Student: The target is the AB hydrolase-1 domain-containing protein from Nectriaceae, and the binder is a 78-residue minibinder.
Target sequence: MIVINVGYIPPTGNFDLDTVNKVTKEAYGYGIYEYWHFFTAEDSTGIMRQNLDSVYSVAFGDPYTWLENWTSPGGMREFITEGRTQPTLSYATPEHKADFVERFGKDDGFDAPSCWYKALAFGVQNEADKLVAEEAKTVKVPVLFWGGAQDFVCRPDAARPVIDAGFLLNIKSVTREGGHWALLEKPEEFGQDVLGWLQETSLAA
Starting binder sequence: SKLRFRPDRAYIFPFFGGGSKEVVEAFKELLKDPDKDLEDLVKDLIKFLKKAESGFFSRLSLSFRSDDGNDLTIIVNF

Computed backbone of the complex, before any changes:
């Protein structure tokens, strides 16, 4: 199993957004999911639809801008509502932006993408996760985690509590320089790491 | 050892508001030859993931079966 950016999240049925932000604030100095408060607000999909250039640049800008705009209380709402823009990384070509606009440029373009965050934040996913048998929560197959060192929302070190709790029996973690979109920054390194891991795992079988 | 992975189950959450033509074509290319060798699979996977960069996919799950009966599952959150 290969997991990119987001590690394995066990279906414990106890996810709470404010708890995650409090615990991560104490551990790291910021709440990793502070931007979820914006994505789950009733007005956010309209605000994002009216400010596509702002949404694009807040997502594909320098990884360190995520500390102010994604992981600070109200930071994303302020950036997008004010229609701010910022420089984007080299993978963010005019073609890449045209694809983004084609996907999200419809009047309801952010309605369905936000539902994933709402399902978790409002407890809907927790009720489904409580139905998972305890023995099914442990991943027994070989896992590769691949992530960016400057991913401040999907931190590579978030796997440690999950491993220590016994939910991941066989994991290799690879961390490369880059943000949340480290695959777009380092596609050749991603390919070499995945190919090397697949060859290593097949030889072990 | 030459592992060949073929699509046993491929599954994408659809883009609400329509997927881009380039994402749809990259997805079709990834599935075009179910008997790809491992190097070609990784190359085509990179092409697909480069096109699927929206950050609002809740989950991407791709499942492939090797010649020795092992499953490869790839999970990406955007």
């Amino acid at each position: 199993m290969i997991v990119i950016n987001v590690g394995y999240i066990p279906p414990t049925g106890n996810f709470d957004l404010d708890t995650v932000n409090k615990v991560t604030k104490e551990a790291y100095g910021y709440g990793i999911y502070e931007y979820w408060h914006f994505f789950t607000a009733e007005d956010s999909t309209g605000i994002m639809r009216q400010n596509l250039d702002s949404v694009y640049s807040v997502a594909f800008g320098d990884p360190y801008t995520w500390l102010e705009n994604w992981t600070s209380p109200g930071g994303m709402r302020e950036f997008i509502t004010e229609g701010r823009t910022q420089p984007t990384l080299s993978y963010a070509t005019p073609e890449h932006k045209a694809d983004f606009v084609e996907r999200f440029g419809k009047d309801d373009g952010f309605d369905a993408p936000s539902c994933w965050y709402k399902a978790l934040a409002f407890g809907v996913q927790n009720e489904a996760d409580k139905l998972v048998a305890e023995e099914a929560k442990t991943v027994k197959v070989p896992v590769l985690f691949w992530g960016g060192a400057q991913d401040f929302v999907c931190r590579p070190d978030a796997a440690r509590p999950v491993i220590d709790a016994g939910f991941l029996l066989n994991i290799k973690s690879v961390t490369r320089e880059g943000g949340h979109w480290a695959l777009l920054e380092k596609p050749e390194e991603f390919g070499q790491d995945v190919l090397g891991w697949l060859q290593e795992t097949s030889l072990a079988a | 050892s030459k592992l060949r992975f073929r699509p046993d189950r491929a599954y994408i959450f659809p883009f609400f508001g329509g997927g881009s033509k380039e994402v749809v074509e990259a997805f079709k290319e990834l599935l075009k030859d179910p008997d790809k060798d491992l190097e070609d699979l990784v190359k085509d996977l990179i092409k697909f993931l480069k096109k699927a960069e929206s950050g609002f996919f809740s989950r991407l799950s791709l499942s492939f079966r090797s010649d020795d009966g092992n499953d490869l599952t790839i999970i990406v959150n955007f």
The structures and the effects on binding discussed here are all computed, a model's reasonable guesses rather than measurements. What does I46T do to the binder's affinity for the target? Ile46 is on the binder's second helix, against the target's Pro187, Phe190 and Gly191.

Tutor: It raises it, according to the prediction, so I46T is carried forward in the current lead. Thr46 still rests on Pro187 and Phe190 but gives up Gly191. Nearby, the binder's Val42 gains Val194, and the backbone of Glu53 hydrogen-bonds to His96. The smaller side chain probably lets the helix sit better here.

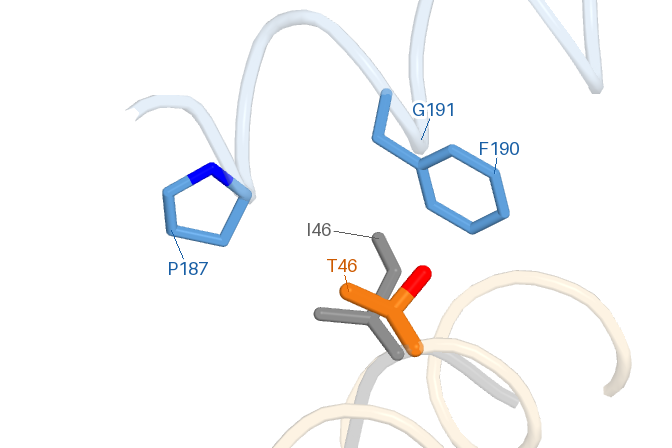
Close-up of I46T, with the old side chain in gray, the new one in orange and the target's Pro187, Phe190 and Gly191 in blue. Dashes in these pictures mark polar contacts in a single prediction; the discussion ignores those that don't recur across predictions.

Student: Is P14V a gain-of-affinity substitution? Pro14 is in a binder loop and touches the target's Ala112.

Tutor: No, it is predicted to reduce affinity, and the current lead stays as it was. Val14 has no lasting contact with the target. The binder's Asn70 picks up Leu203, which evidently doesn't compensate. Losing the Ala112 contact is a plausible cause, though a small one.

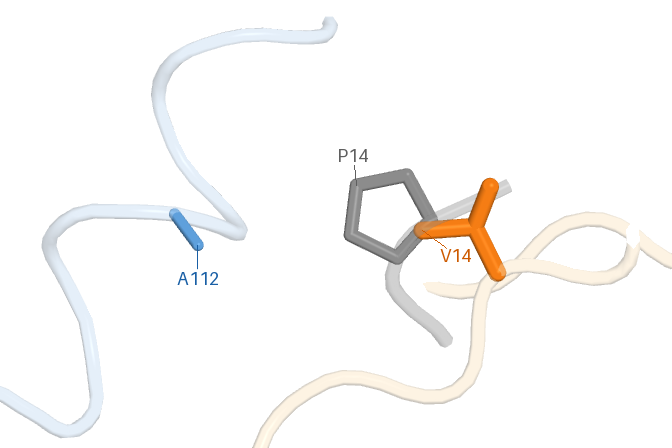
Close-up of P14V beside the target's Ala112.

Student: I wonder if you could help me understand the effect of E22Y + V42E + F78W on how well the binder recognises the target. Glu22, on the first helix, sits near the target's Asp99 and Glu102, which share its negative charge. Val42, on helix 2, lies against Gly191, Val194 and Leu195. Phe78, at the end of the last strand, covers Trp181.

Tutor: Predicted recognition suffers badly, and the mutant is dropped. The model no longer finds a dependable placement for the binder, so there are no new contacts to interpret. Putting a negative charge at position 42, among nonpolar residues, is a likely contributor, but the three substitutions can't be separated.

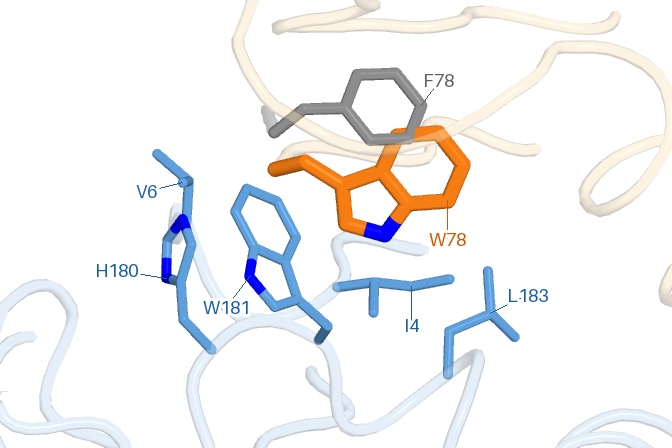
Close-up of F78W, with the target's Ile4, Val6, His180, Trp181 and Leu183.

Student: Does N77D leave the binding affinity of the binder intact? Asn77 is on the last strand. It pairs backbone to backbone with the target's Ile4, its backbone also hydrogen-bonds to Asn5, and it touches Val6.

Tutor: Yes, predicted affinity is essentially intact, but with no gain the current lead is kept. Asp77 holds on to Asn5 and Val6, while the pairing with Ile4 disappears from the model. Asp and Asn are close in size, which may be why so little changes.

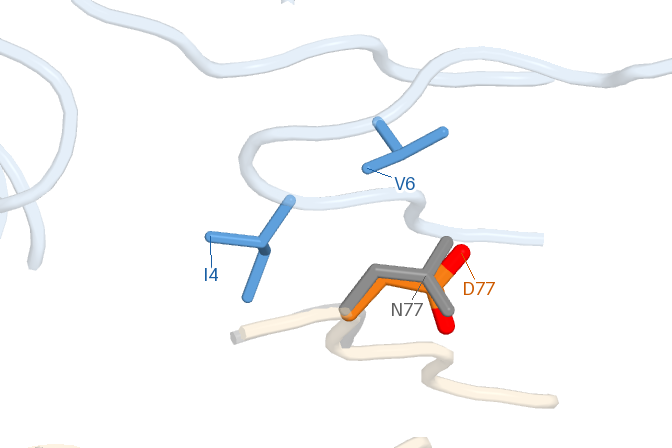
Close-up of N77D, with the target's Ile4 and Val6.

Student: True or false: G18E + T73P would boost the binder's affinity for the target. Gly18, in a loop, only grazes the target's Lys106. Thr73, on the last strand, pairs through its backbone with Ile2.

Tutor: False; predicted affinity goes down, and by a lot, so neither substitution is kept. Yet the new contacts look attractive: Glu18 forms a salt bridge with Lys106, and Pro73 reaches Met1 while still pairing with Ile2. Elsewhere, helix 2 loses its backbone hydrogen bonds to Arg103 and His96. That may be part of the cost, but the contacts don't fully explain so large a drop or say which substitution is to blame.

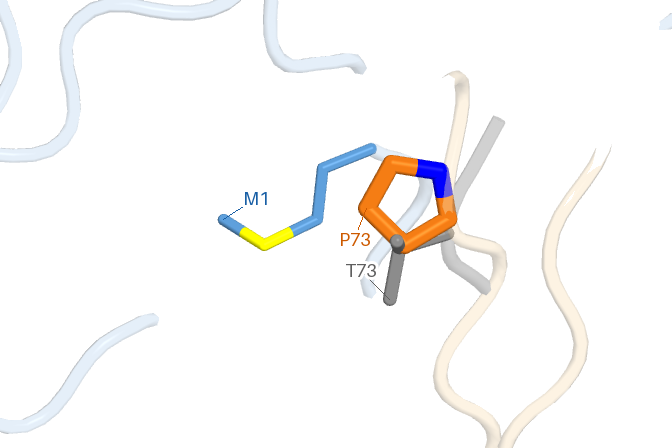
Close-up of T73P, with the target's Met1.

Student: How would you describe the impact of L38F + L72H + I74Y on binding? Leu38, on helix 2, touches the target's Leu195, Leu198 and Ala204. On the last strand, Leu72 meets Ile2 and Leu198, and Ile74 meets Ile2.

Tutor: Strongly negative, most likely, going by the prediction. The current lead is unchanged. Again the model can't place the binder reliably, so the new side chains can't be assigned contacts. All three replaced residues were aliphatic and faced nonpolar neighbours; the more polar His72 is a reasonable suspect, but not a proven one.

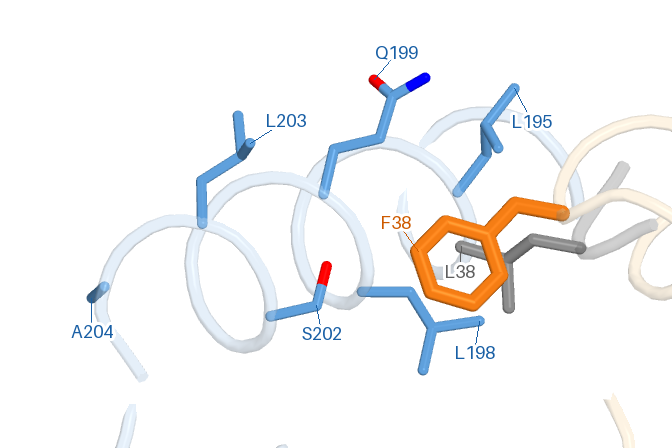
Close-up of L38F, with the target's Leu195, Leu198, Gln199, Ser202, Leu203 and Ala204.

Student: What does L49F + F57W do to the binder's affinity for the target? Leu49, on helix 2, lies against the target's Leu183 and Phe190. Phe57, on the third strand, sits among Phe39, Phe104, Phe110, Pro113 and Tyr117.

Tutor: It lowers it, by the model's estimate, and the current lead remains. Both new side chains actually touch more: Phe49 adds Ile4, while Trp57 adds Met48 and a hydrogen bond to Tyr117. But the helix 2 backbone loses its hydrogen bonds to Arg103 and His96. Perhaps the added bulk shifts the binder slightly.

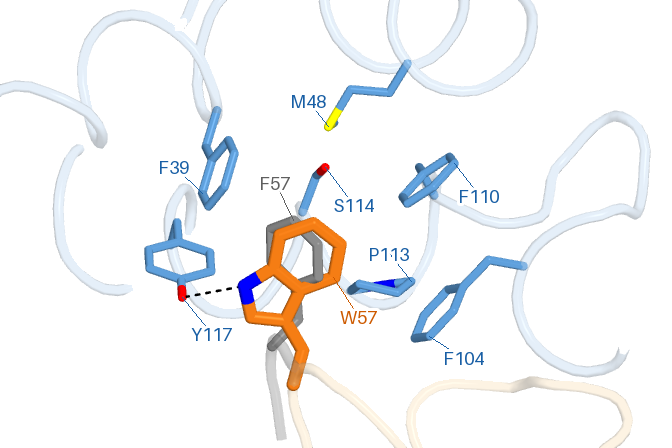
Close-up of F57W, with the target's Phe39, Met48, Phe104, Phe110, Pro113, Ser114 and Tyr117.

Student: Is P14G a gain-of-affinity substitution? This is the loop proline beside the target's Ala112 again.

Tutor: No, predicted affinity is about unchanged, so the current lead keeps its proline. Gly14 makes no lasting contact, but the neighbouring Phe16 now touches Ala112 and Phe15 touches Arg103. Those neighbours may make up for the loss, something not seen with Val14.

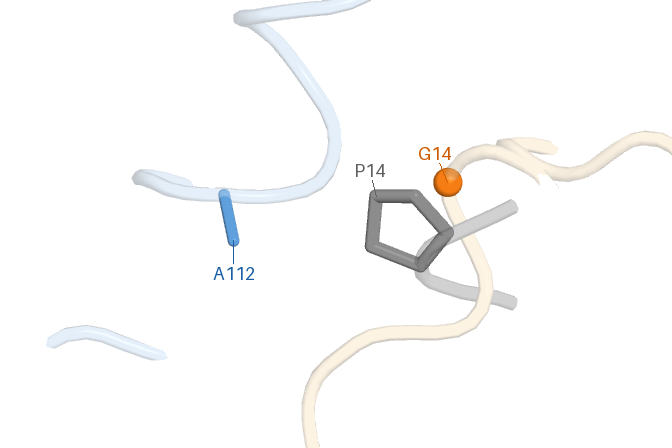
Close-up of P14G beside the target's Ala112.

Student: I wonder if you could help me understand the effect of F13Y + L49N on how well the binder recognises the target. Phe13, on the second strand, covers the target's Trp116, and Leu49 lies against Leu183 and Phe190.

Tutor: Recognition suffers severely in the prediction, and the mutant is set aside. No trustworthy placement emerges, so the new contacts are unknown. Asn49 would put a polar group against Leu183 and Phe190, a likely mismatch, though Tyr13 may matter too.

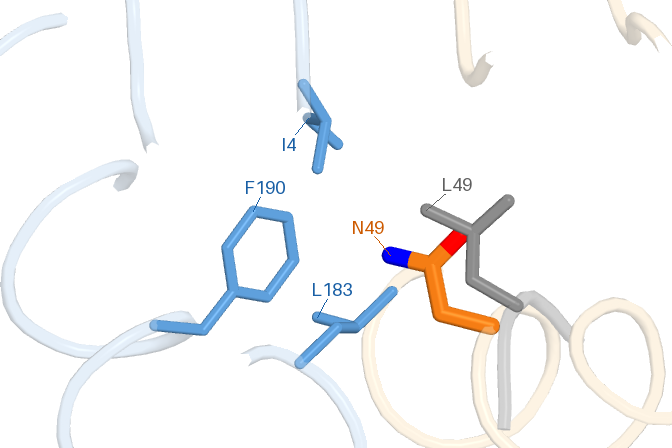
Close-up of L49N, with the target's Ile4, Leu183 and Phe190.

Student: Does T46W leave the binding affinity of the binder intact? In the current lead, Thr46 touches the target's Pro187 and Phe190.

Tutor: No, affinity is predicted to drop, so Thr46 stays. Trp46 keeps both neighbours, and its side chain hydrogen-bonds to the backbone of Leu183. Meanwhile Lys50 loses Pro187, and the helix 2 backbone loses its bonds to Arg103 and His96. The likely problem is size: this spot seems to prefer a small side chain.

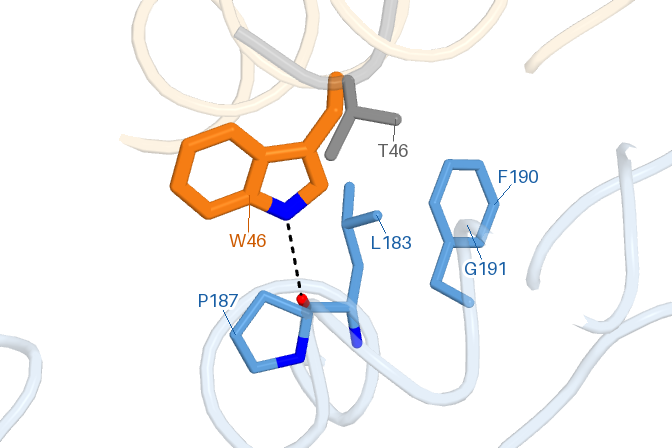
Close-up of T46W, with the target's Leu183, Pro187, Phe190 and Gly191.

Student: True or false: F15L + E53A + F57M would boost the binder's affinity for the target. Phe15, in a loop, has no lasting target contact. Glu53, on helix 2, hydrogen-bonds to Asn5 and, through its backbone, to His96, and also lies against Trp181 and Leu184. Phe57 sits among Phe39, Phe104, Phe110, Pro113 and Tyr117.

Tutor: True, predicted affinity goes up, and all three substitutions join I46T in the current lead. Leu15 now reaches Arg103. Ala53 loses Asn5 but keeps the rest. Met57 keeps Phe39, Pro113 and Tyr117, while Phe56 gains Phe110. Removing a charge beside Trp181 and Leu184 may help, but the gain belongs to the trio as far as anyone can tell.

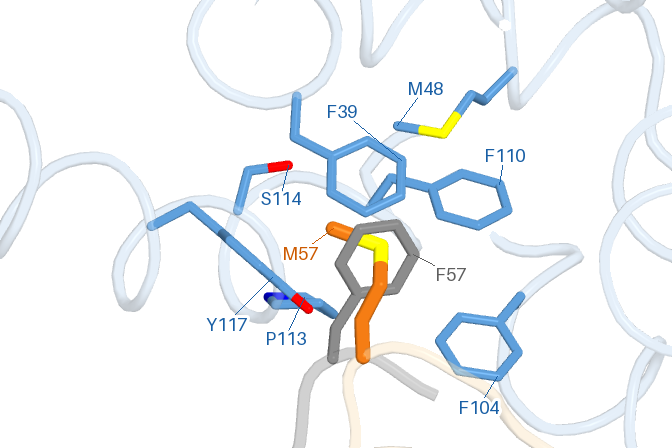
Close-up of F57M, with the target's Phe39, Met48, Phe104, Phe110, Pro113, Ser114 and Tyr117.

Student: How would you describe the impact of F13M + A53L + L72Y on binding? Phe13 now touches the target's Ala112 and Trp116, Ala53 lies by Trp181 and Leu184, and Leu72 meets Ile2, Leu198 and Leu203.

Tutor: Markedly negative, most likely, on the model's evidence. The current lead holds. Met13 has no lasting contact, and Tyr72 keeps only Leu198. Leu53 retains its neighbours and adds Leu183, so its contacts give no sign of harm. The losses at 13 and 72 are the likelier cause, though the three came together.

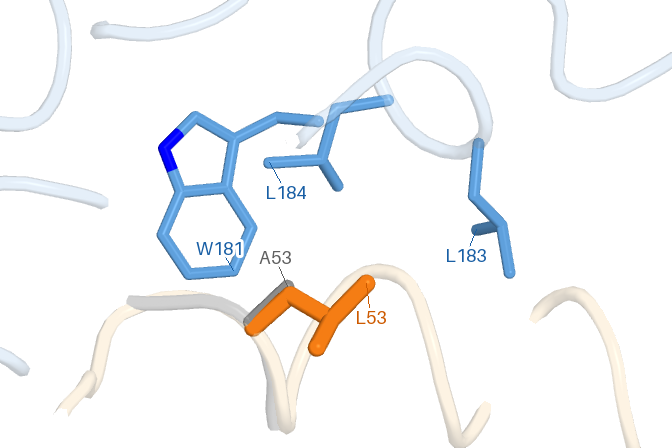
Close-up of A53L, with the target's Trp181, Leu183 and Leu184.

Student: What does G19N do to the binder's affinity for the target? Gly19 is in a loop, just brushing the target's Glu102.

Tutor: Nothing meaningful; predicted affinity holds steady, and the current lead keeps Gly19. Asn19 makes only light contact with Glu102 and Arg103. With so little touching before or after, a neutral result is unsurprising.

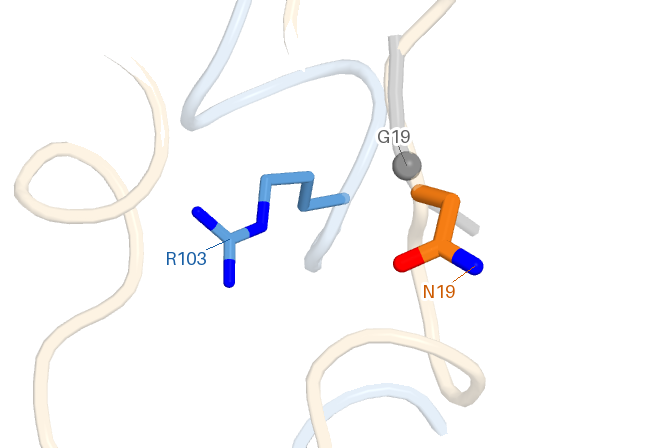
Close-up of G19N, with the target's Arg103.

Student: Is L38F + L49T + N77D a gain-of-affinity substitution set? Leu38 touches the target's Leu195, Leu198 and Ala204; Leu49 touches Leu183 and Phe190; Asn77 pairs with Ile4, bonds to Asn5 and touches Val6.

Tutor: No, it is predicted to reduce affinity, so none of the three is adopted. Asp77 keeps every contact Asn77 had. Phe38 keeps Leu198 but trades Leu195 and Ala204 for Gln199 and Ser202, and Thr49 only skims its neighbours. Weaker nonpolar contact from helix 2 is the probable reason.

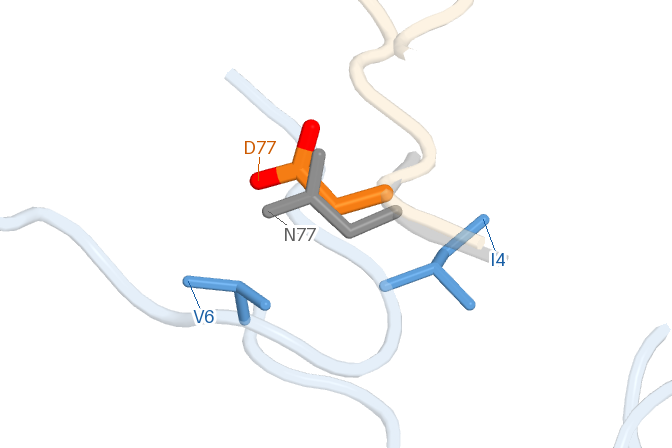
Close-up of N77D in this mutant, with the target's Ile4 and Val6.

Student: I wonder if you could help me understand the effect of F13Y + F56R + V76A on how well the binder recognises the target. Phe13 touches the target's Ala112 and Trp116. Phe56, in a loop, is surrounded by Val55, Ala59, Trp70, Phe100, Phe110 and Trp181. Val76, on the last strand, meets Ile4.

Tutor: Predicted recognition is much worse, and the current lead is retained. Tyr13 has no lasting contact, Arg56 does no more than approach Tyr117, and Ala76 still meets Ile4. A charged arginine is probably a poor replacement for Phe56 in such nonpolar surroundings, though Tyr13 may share the blame.

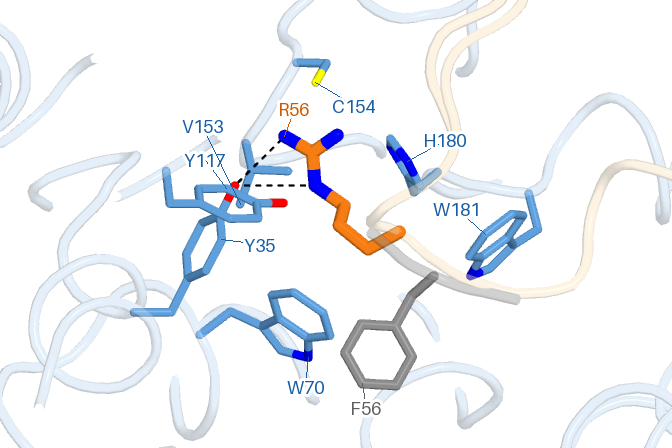
Close-up of F56R, with the target's Tyr35, Trp70, Tyr117, Val153, Cys154, His180 and Trp181.

Student: Does Y11F + E22D + I75E leave the binding affinity of the binder intact? Tyr11, on the second strand, touches the target's Trp116. Glu22 sits near the like-charged Asp99. Ile75, on the last strand, covers Met1 and Val3 and pairs with Ile2 and Ile4.

Tutor: No, affinity is predicted to drop sharply, and the current lead is untouched. Phe11 and Asp22 have no lasting contacts. Glu75 keeps the backbone pairing but loses Met1 and Val3. A charge facing those nonpolar residues is the likeliest trouble, without being isolated.

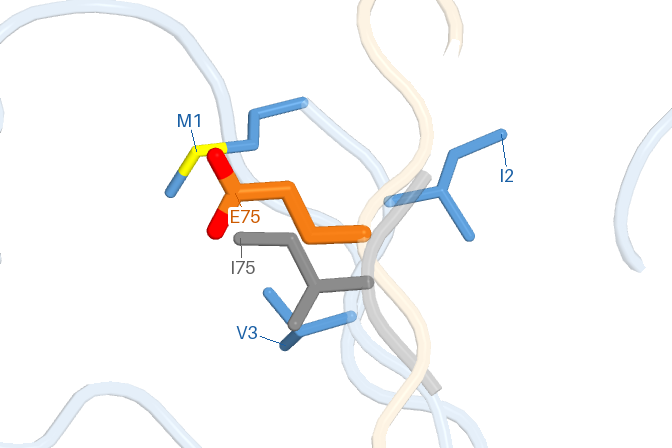
Close-up of I75E, with the target's Met1, Ile2 and Val3.

Student: True or false: S58T + R59Y + I75F would boost the binder's affinity for the target. On the third strand, Ser58 comes near the target's Arg103 and Arg59 lies on Trp116. Ile75 is as just described.

Tutor: False; predicted affinity stays about level, and the current lead carries on unaltered. Thr58 gains a hydrogen bond to Arg103, Tyr59 loses Trp116, and Phe75 keeps all of Ile75's contacts. A gain and a loss may roughly cancel, with Phe75 still suitably nonpolar.

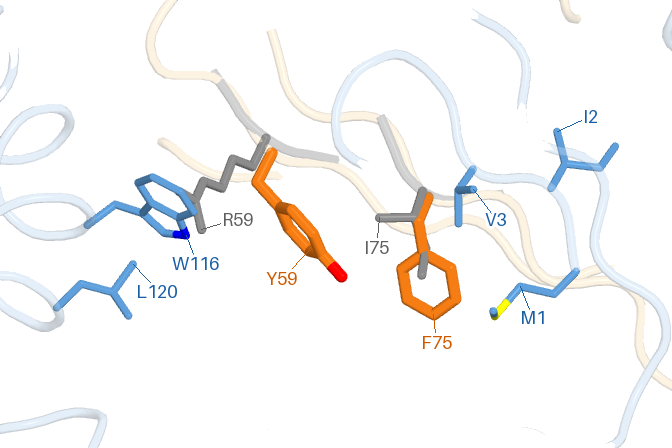
Close-up of I75F and R59Y, with the target's Met1, Ile2, Val3, Trp116 and Leu120.

Student: How would you describe the impact of F56P + T73P on binding? Phe56 has the nonpolar surroundings described earlier, and Thr73 pairs with the target's Ile2.

Tutor: Positive, most likely, by the model's reckoning, and both substitutions enter the current lead. Pro56 touches Ala59, Phe60, Phe100, Phe104 and Trp181. Pro73 keeps the Ile2 pairing and adds Met1, while Leu72 gains Met1 and Trp197. More nonpolar contact around Met1 may help, but the two prolines can't be credited separately.

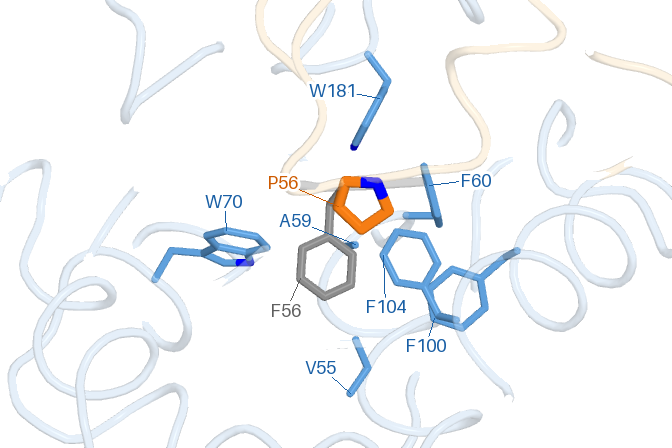
Close-up of F56P, with the target's Val55, Ala59, Phe60, Trp70, Phe100, Phe104 and Trp181.

Student: So which design ends up as the overall best?

Tutor: This last one, carrying I46T + F15L + E53A + F57M + F56P + T73P. It is predicted to bind far better than the starting design.
Final binder sequence: SKLRFRPDRAYIFPLFGGGSKEVVEAFKELLKDPDKDLEDLVKDLTKFLKKAASGPMSRLSLSFRSDDGNDLPIIVNF

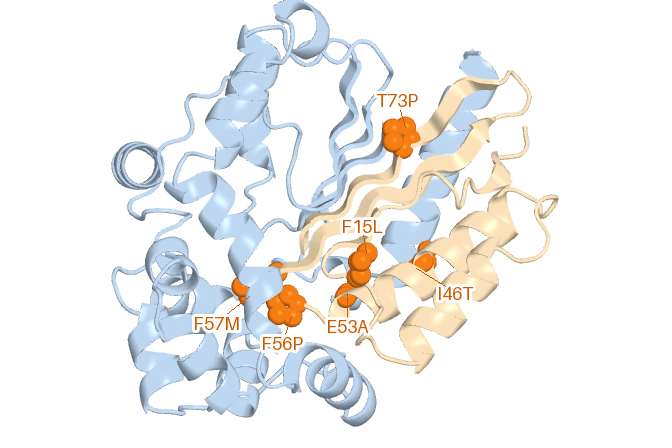
The whole final complex, with the target in pale blue, the binder in pale orange and the side chains that differ from the start as orange spheres.

Student: What does this target want from a binder, then?

Tutor: The predictions favor a nonpolar helix 2. Leu38, Val42 and Leu49 cover the target's Leu195, Leu198, Val194, Leu183 and Phe190, and every mutant that changes one of them fares worse, though always in combination. Position 46 is the clearest case: threonine beats isoleucine, and tryptophan is worse than threonine. Alanine at 53 suits the space by Trp181 and Leu184, within a winning trio.

The last strand should pair with the target's Ile2 and Ile4 and show nonpolar side chains to Met1 and Ile2. At 75, isoleucine or phenylalanine seems acceptable, while glutamate looks risky. Asn77 tolerates aspartate. Proline at 73 appears in both a losing and a winning mutant, so its value depends on its companions or the background.

Around the target's aromatic residues, Phe13 is best kept, since all its replacements sit in losing mutants. Proline at 56 and methionine at 57 look favorable, arginine at 56 does not. At loop position 14, proline or glycine is preferable to valine. Above all, avoid placing charge against nonpolar patches, and don't assume that a bigger side chain or an extra salt bridge means better predicted binding.